# Fitting a nanobody to a glutathione S-transferase family protein

How do you cover an oily patch of protein without crowding it or stranding the polar groups around it? That is the problem posed by our target, a glutathione S-transferase family protein from Alphaproteobacteria. Valine, phenylalanine and proline mingle with histidine on a helical stretch, beside loops of mixed polarity. Every structure and outcome we will see is a computer prediction, not a measurement.

Here is the target: MALELYHHPQSTCSQKVRICLAEKRIPWVGRVVDIARRENLSPEYLAINPNGVVPALLHDGRAVIESAVMCQYLDELHPRAPRLTPADAVARAAMRAWLCFIDEVPSMAVRVASFQGVFLPHFQAMSQREYDDFVSANILRKIFFRRMGRGGFNQDEYDGAIEQLELTLERMERALAGHAWLVSDQFTIADICMAPLIVRMEDLGMAGRWADRAHVQSWYGRMRARPSFAEAFPEGARISRHKPGLPGGGEDRGPARAERGG

And here is our starting nanobody: EVQLQESGGGLVQAGGSLRLSCAASGSIADALAVGWYRQAPGKQREVVAVIVALGFISYVDSVKGRFTISRDNAKNTVYLQMNSLKPEDTAVYYCNVITLGRGYRNEWGKGTLVTVSS

The predicted pose of the binder on its target:
């Protein structure tokens, strides 16, 4: 019985599932989805994940979608590995509330920041017709890309995303004042799902935003010290100077290397 | 802070080639994006070619198949190979790098003039 993960190394949602797989010591086969060539929007991929996003988890050919759902599924399948879901029902509900918050608030906010700060030039190179076709093909992100346009988010929209990240950090700091992990003294799926967003914020140059947040700093130190963290962020999985060898950084992962003559 | 210096511009006949270089004063290995932009007289600066995360390498439609962007992280240099040049490619070409600091830093070179004669 095989687990296959359709993912991209730099996808924050893919990173959640890779951390979970490593924590549970689950063997898996990786299928890298070429986002730059729009493989995520191909008919073949949409048959697996109709949302046209990574990740997607196949278990014996049957798809599980949504990264937080995948983490919960993997924890349920492997009950003898370290438990990542609280046994106490109230703590378990608190974990699930964190998972909803993470998907709704910081996930959207880092997407705004990532596209505004890094990816916008890619879209500015498109003609308006190319951009409109791209937006039309995007099922899940259509409203996001219509709002961004080729010109990017306005200052109000960007500031709103930053406020949501500050809210996220403040909520984390408050929760971590009382216990080692986000829900309790138990490491849970809530910590797993938050970690890639904090990594992305660091990669976007935002580490100063938790300079006054000692509990977030300590939590992030504990996250980085876990063996699962190293496994989930292999070479090329981050977009910052903390991981030399990013795509386009002299690695053989990019399509346009000079040895092909053009 | 990274400083950028373009070179390789000049006068060339239509159909010719040029290779632009952009030397950075510091490491660009961790740059979030690198690119070439151009500004023709009386026009706004436009994207020519960019390398961004997730493996995106993009070209404006008018240069596709003729221009190639590349980077050499060991030499802290970004290149633009320009083949089959046309008079409409005449512009000042600017190197751009997006780096981390205390936030995003858009670093621009001073530009190098490319003139393509008919």
């Amino acid at each position: 019985m095989a687990l296959e993960l359709y993912h991209h190394p730099q996808s924050t949602c893919s990173q959640k599932v890779r951390i979970c797989l490593a924590e549970k010591r689950i063997p898996w086969v990786g299928r890298v989805v070429d986002i730059a060539r729009r493989e995520n929007l191909s008919p073949e991929y949409l048959a697996i994940n109709p949302n046209g996003v990574v990740p997607a988890l196949l278990h014996d050919g049957r798809a599980v979608i949504e990264s937080a759902v995948m983490c919960q599924y993997l924890d349920e399948l492997h009950p003898r590995a370290p438990r990542l879901t609280p046994a106490d029902a109230v703590a378990r509900a608190a974990m699930r509330a964190w998972l909803c918050f993470i998907d709704e608030v910081p996930s959207m906010a880092v997407r705004v920041a990532s596209f505004q700060g890094v990816f916008l030039p890619h879209f500015q190179a498109m003609s308006q017709r190319e951009y409109d076709d791209f937006v039309s093909a995007n099922i899940l992100r259509k409203i996001f890309f219509r709002r961004m346009g080729r010109g990017g988010f306005n200052q109000d929209e960007y500031d709103g995303a930053i406020e949501q990240l500050e809210l996220t950090l403040e909520r984390m700091e408050r929760a971590l004042a009382g216990h080692a992990w986000l829900v309790s003294d138990q490491f849970t799926i809530a910590d797993i799902c938050m970690a890639p967003l904090i990594v992305r914020m660091e990669d976007l140059g935002m580490a100063g935003r938790w300079a006054d947040r000692a509990h977030v700093q300590s939590w992030y130190g504990r996250m980085r010290a876990r063996p699962s963290f190293a496994e989930a962020f292999p070479e090329g999985a981050r977009i910052s100077r903390h991981k030399p060898g990013l795509p386009g950084g002299g690695e053989d992962r990019g399509p346009a290397r000079a040895e092909r003559g053009g | 802070e990274v400083q950028l210096q373009e070179s390789g511009g000049g006068l060339v006949q239509a159909g010719g080639s040029l290779r632009l270089s952009c030397a950075a004063s510091g490491s660009i290995a961790d740059a979030l994006a690198v690119g070439w932009y151009r500004q023709a007289p009386g026009k706004q600066r436009e994207v020519v070619a960019v390398i961004v995360a997730l493996g995106f390498i993009s070209y404006v439609d008018s240069v596709k198949g003729r221009f190639t962007i590349s980077r050499d992280n060991a030499k802290n240099t970004v290149y633009l190979q320009m083949n089959s040049l046309k008079p409409e490619d005449t512009a000042v070409y600017y190197c751009n790098v997006i780096t981390l600091g205390r936030g995003y830093r858009n670093e621009w070179g001073k530009g190098t003039l490319v003139t393509v004669s008919s």

Numbering runs sequentially along each chain, not by an antibody scheme. The nanobody's CDR2 loop lies across target F119, P121 and H122, while CDR1 and CDR3 meet the surface around V118, L204 and S240. Each variant is built on, and compared with, the best design so far, which I call the reference. Changes are always in the binder.

## CDR3 and the target's L204 region

We begin with G55->R in CDR2 and L100->Y in CDR3. The glycine grazes target A36, and the leucine rests on D203, L204 and S240. Against the target, this variant is predicted to perform worse than the reference. The binder shifts, Y100 lies on target G205 instead, and binder L54 loses its backbone hydrogen bond to target Q10. Added bulk at either position could be responsible.

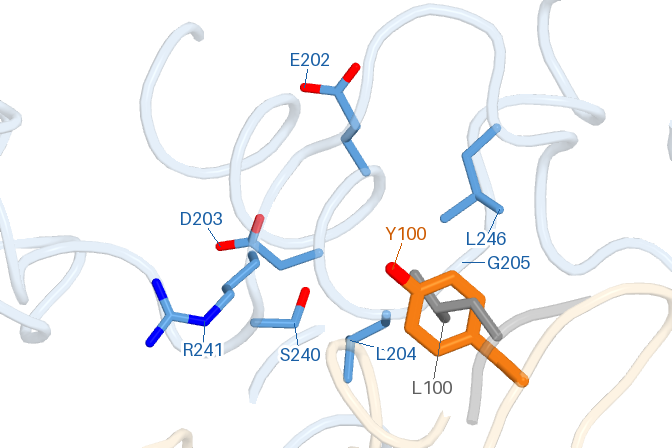
L100->Y near target D203, L204, G205 and S240, with the old side chain gray, the new one orange and target residues blue. The close-ups each come from a single predicted structure, whose polar contacts are dashed; the text goes by what most predictions agree on, which may be fewer bonds.

Next is Y104->I in CDR3, where the tyrosine lies against target G117. Benchmarked against the reference, the variant ranks higher for predicted binding. The pose adjusts, and isoleucine touches both G117 and L204, suggesting that a compact aliphatic group suits this nonpolar spot better than a phenol. We carry I104 forward.

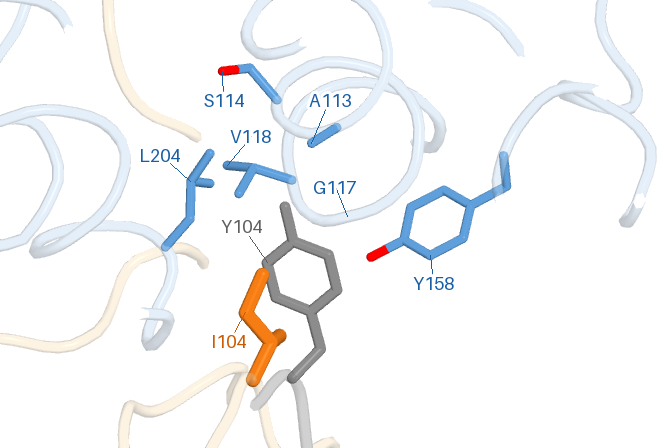
Y104->I beside target G117, V118 and L204.

## CDR1 and CDR2 around the target's V118 and F119

Now we pair A31->V with A53->R. A31, in CDR1, brushes target I239, while A53, in CDR2, sits against F119 and I239. With these changes, the modelled grip is far weaker, and no reliable pose emerges. A long, charged arginine seems ill suited to that hydrophobic spot, although the valine may contribute.

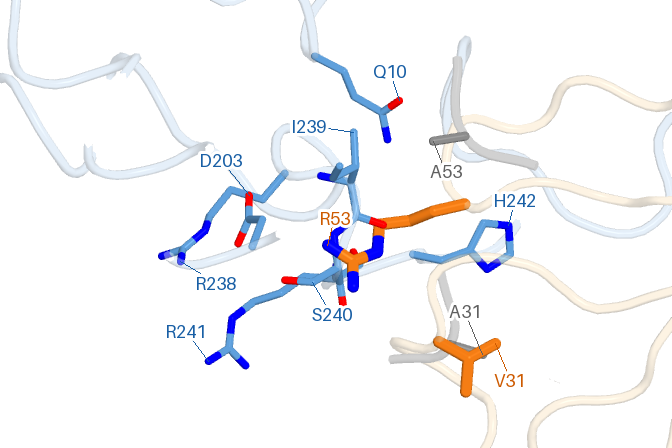
A53->R and A31->V, overlaid on the earlier pose, near target Q10, I239 and S240.

What about L32->N? This CDR1 leucine spans target V118, I239 and S240. From what the model says, the change likely diminishes binding sharply. The nanobody has no convincing placement. Asparagine is not much smaller than leucine, so the probable cost is putting a polar amide against hydrocarbon.

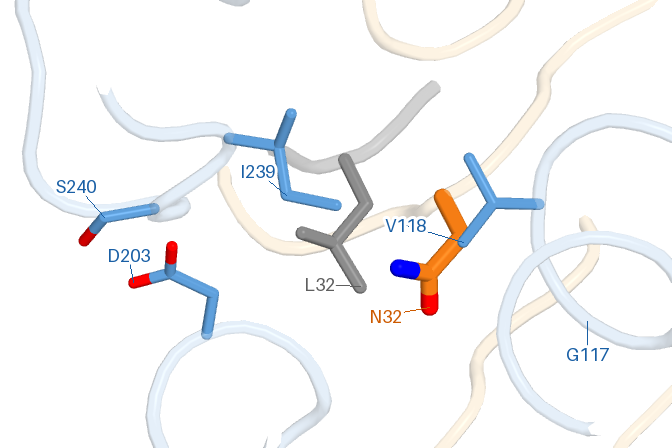
L32->N near target V118, I239 and S240.

Then come L54->A and L100->M. L54, in CDR2, touches target H8, Q10 and F119, with its backbone hydrogen-bonded to Q10, and L100 now rests on D203 and L204. The variant is predicted to perform far worse than the reference, with no dependable pose. Trimming L54 plausibly removes useful packing, but we cannot separate that from the methionine.

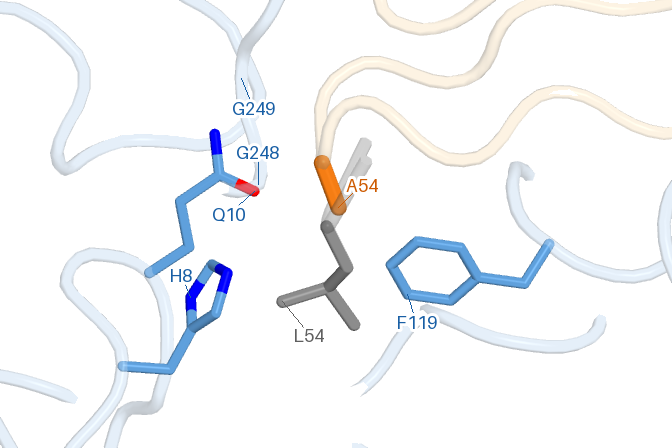
L54->A, overlaid on the earlier pose, near target H8, Q10 and F119.

We turn to V52->I in CDR2 and I98->Q in CDR3. In this reference, V52 only skims target V118, F119 and H122, and I98 skims G117. The pair ranks far lower for predicted binding, and its placement is uncertain. Such light contacts do little to explain so large a loss.

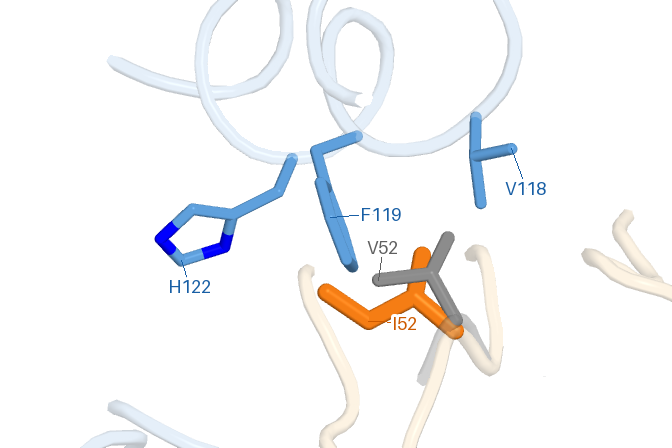
V52->I, overlaid on the earlier pose, near target V118, F119 and H122.

V50->I and S58->T each add one carbon to CDR2. V50 leans on target P121, while S58 touches and hydrogen-bonds to H122. With both changes, the binder is expected to hold the target far less well. No trustworthy pose remains, perhaps because there is little spare room against this helix.

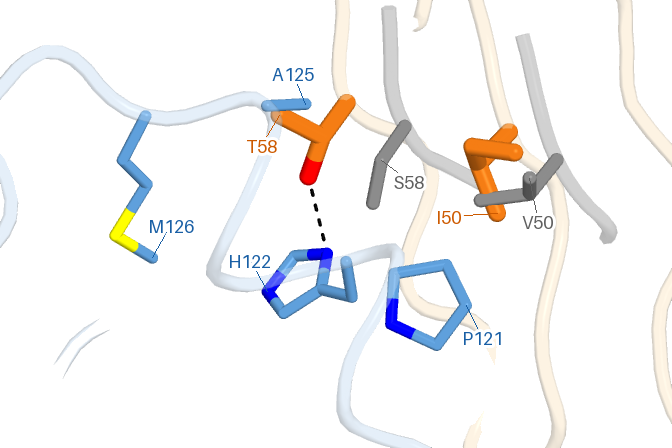
V50->I and S58->T beside target P121, H122 and A125.

Back in CDR1, L32->I swaps the leucine on target V118, I239 and S240 for its isomer. According to the model, this likely weakens binding. The binder shifts, and isoleucine keeps V118 and S240 but misses I239. Shape apparently matters here as well as hydrophobicity, since leucine branches farther from the backbone.

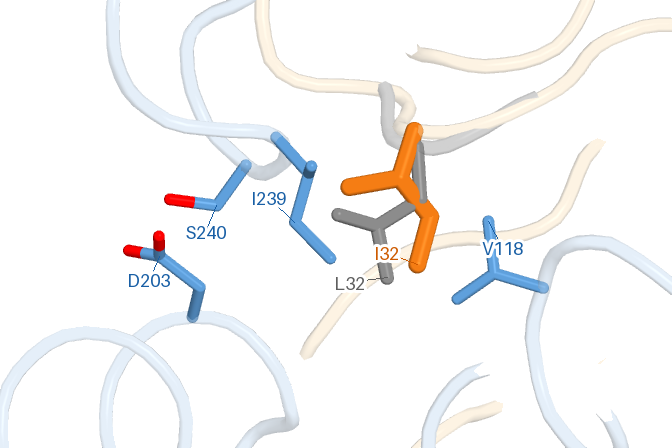
L32->I near target V118, I239 and S240.

## The target's H122 face and the neighbouring CDR1 contacts

Now take D30->G in CDR1 with F56->W in CDR2. The aspartate grazes target S240 and R241, and the phenylalanine lies on I35, A36 and H122. This variant is predicted to outperform the reference. The pose shifts, and G30 just brushes S240. W56 gives up I35 but covers A36, F119, H122 and F123, and hydrogen-bonds to H122. An indole offers both a broader face and an NH donor, which may explain the gain, though we have changed two things. Both go forward.

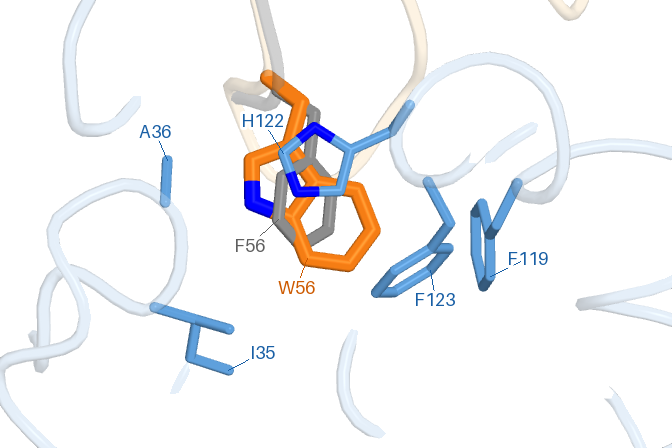
F56->W among target I35, A36, F119, H122 and F123.

Next we introduce prolines, A33->P in CDR1 and I104->P in CDR3. A33 lightly touches target V118, and I104 meets G117 and L204. Compared with the reference, the variant ranks lower for predicted binding. P33 settles on V118, but P104 loses L204, and in the shifted pose binder L32 leaves V118, I239 and S240. Either proline's backbone constraint might cause this rearrangement.

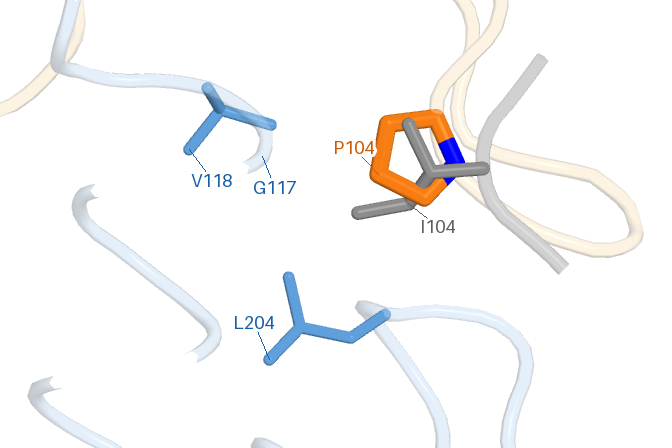
I104->P beside target G117, V118 and L204.

G30->D restores the aspartate where glycine brushes target S240. With it, the modelled grip is about the same, and the reference keeps G30. The aspartate skims S240 and R241, and binder L100 slips off target L204 as the pose moves. Position 30 seems to matter little, which points to W56 as the source of the earlier gain.

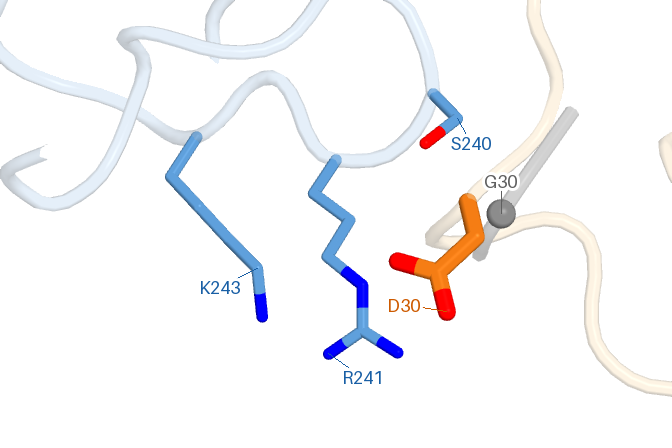
G30->D near target S240, R241 and K243.

A33->W puts a large ring system where alanine just reaches target V118. The model suggests this greatly diminishes binding, and it finds no secure pose. The likely reading is that a lightly touching residue need not have room for an indole beside it.

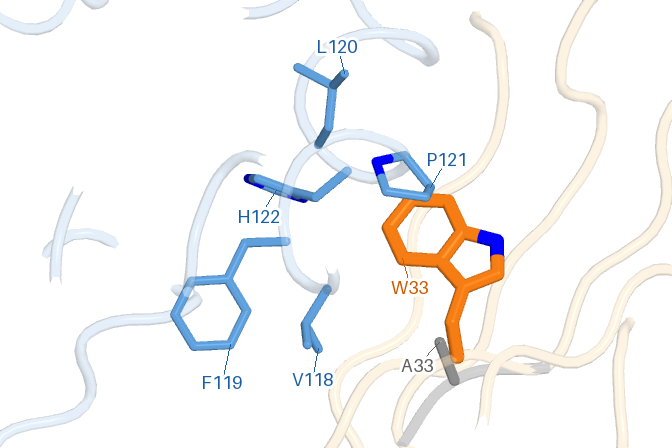
A33->W, overlaid on the earlier pose, near target V118, F119 and P121.

Here is S58->T alone, at the serine that touches and hydrogen-bonds to target H122. The variant is predicted to perform worse than the reference. Threonine keeps that bond and adds contact with A125, so the contacts do not explain the drop. The loss is milder than when V50->I accompanied it, hinting that the isoleucine also hurt, although the reference has since changed.

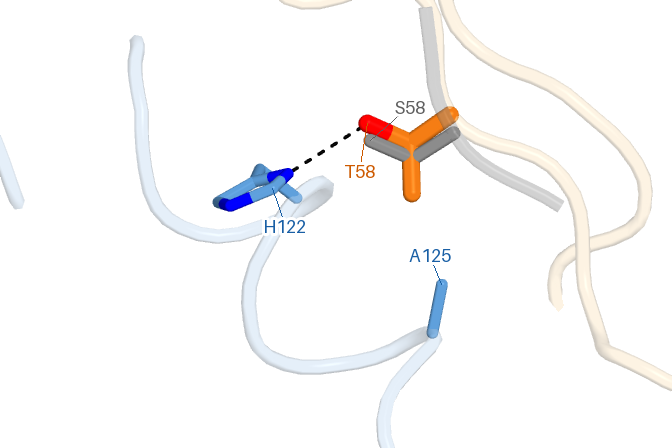
S58->T beside target H122 and A125.

W56->Q replaces the indole that covers target A36, F119, H122 and F123 and hydrogen-bonds to H122. It ranks far below the reference for predicted binding, without a reliable pose. Glutamine can also donate a hydrogen bond, so the aromatic surface, which phenylalanine partly supplied, is probably what this patch needs most.

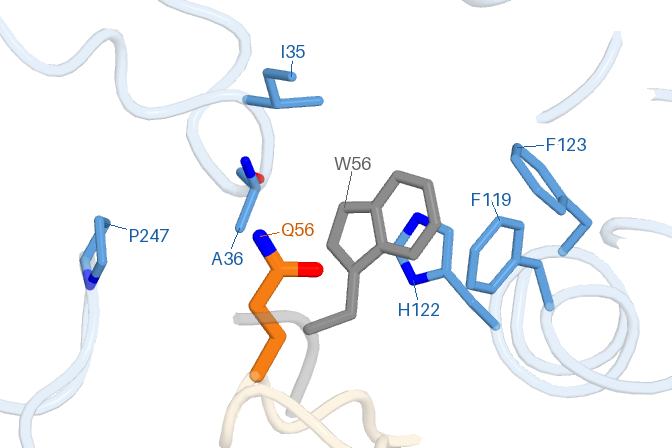
W56->Q, overlaid on the earlier pose, near target A36, F119, H122 and F123.

We next combine L32->Y with G103->Q. L32 bridges target V118, I239 and S240, while G103, in CDR3, grazes L204 and G205. With this pair, the expected grip is much weaker, and the complex is poorly defined. Tyrosine may be too large for the leucine's place, or CDR3 may need glycine's flexibility.

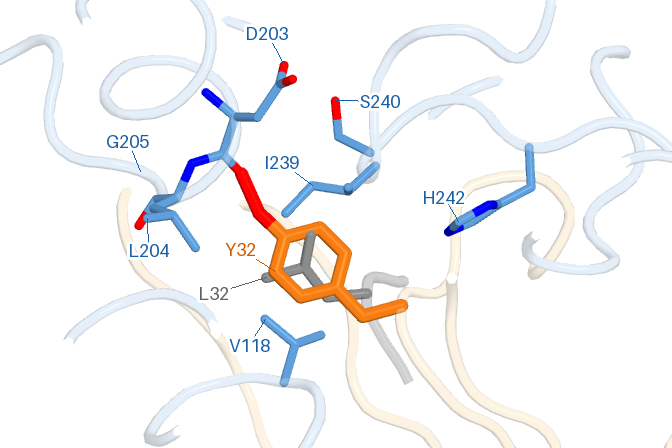
L32->Y near target V118, I239 and S240.

## The target's loops at G205 and Q10

L100->A shortens the CDR3 leucine, which now lies on target D203, L204 and G205. From what the model says, this likely enhances binding by a wide margin. Alanine keeps only the L204 contact. Perhaps leucine crowded this edge or shielded acidic D203 from water. That would fit the tyrosine and methionine variants too, though both carried other changes. A100 joins the reference.

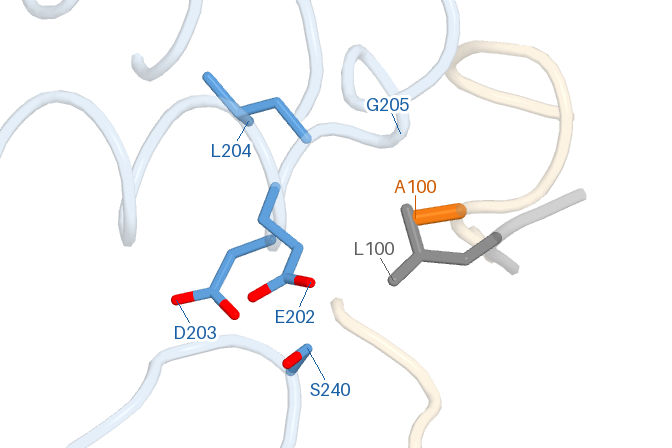
L100->A beside target D203, L204 and G205.

Consider A53->H in CDR2 with G101->Q in CDR3. A53 nestles against target F119 and I239, and G101 brushes G205. The variant is predicted to perform far worse than the reference. Q101 finds no stable partner. H53 hydrogen-bonds to target Q10, but binder L54 loses its own bond to Q10 and its packing on H8 and F119. The histidine may be displacing its neighbour, although the glutamine's share is unknown.

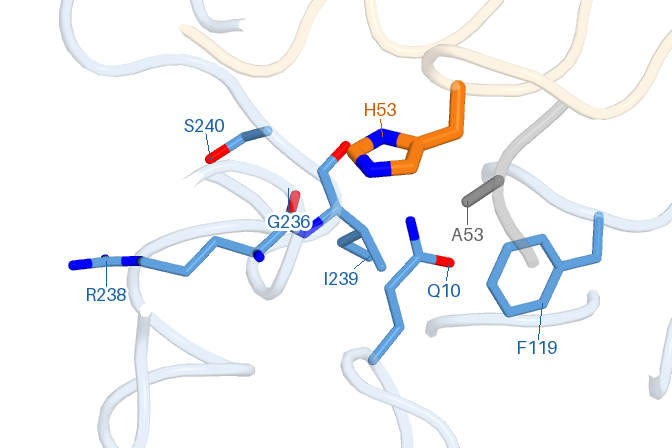
A53->H near target Q10, F119 and I239.

## The interface as a whole

Our best design carries D30->G, F56->W, L100->A and Y104->I. It is predicted to bind far better than the start, with a confidently modelled interface.

Its sequence is: EVQLQESGGGLVQAGGSLRLSCAASGSIAGALAVGWYRQAPGKQREVVAVIVALGWISYVDSVKGRFTISRDNAKNTVYLQMNSLKPEDTAVYYCNVITAGRGIRNEWGKGTLVTVSS

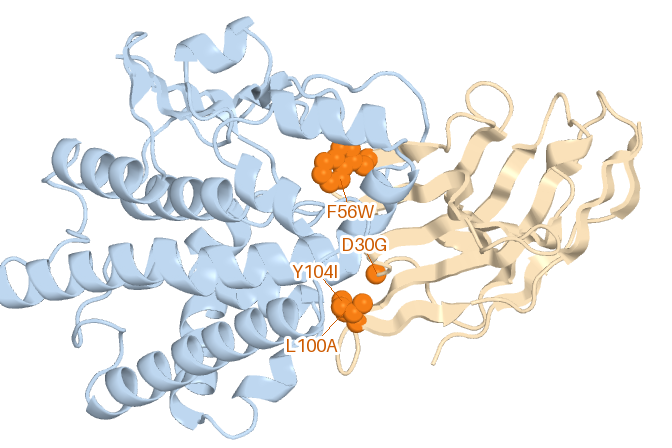
The whole final complex, with the target pale blue, the binder pale orange and side chains that differ from the start as orange spheres.

So what does this target want? The predictions favor a broad aromatic at binder position 56, with tryptophan the best tried, covering target F119, H122 and F123. They favor leucine at 32, spanning target V118, I239 and S240. Around target L204, they prefer a small alanine at 100 and an aliphatic isoleucine at 104. Serine at 58 supplies a hydrogen bond to target H122, while position 30 accepts glycine or aspartate.

On less direct evidence, they favor keeping V50, V52, A53 and L54 as a close-fitting nonpolar surface over the target's helix, with the L54 backbone bonded to target Q10. The final model also has a backbone hydrogen bond from binder G103 to target G205, and a salt bridge from framework K64 to target E130.

The things to avoid are polar amides at 32 and 56, extra branching at 58, and bulk at 33, 100 and probably 53. At this site, the predictions reward a side chain that fits its space more than one that simply touches more of the target.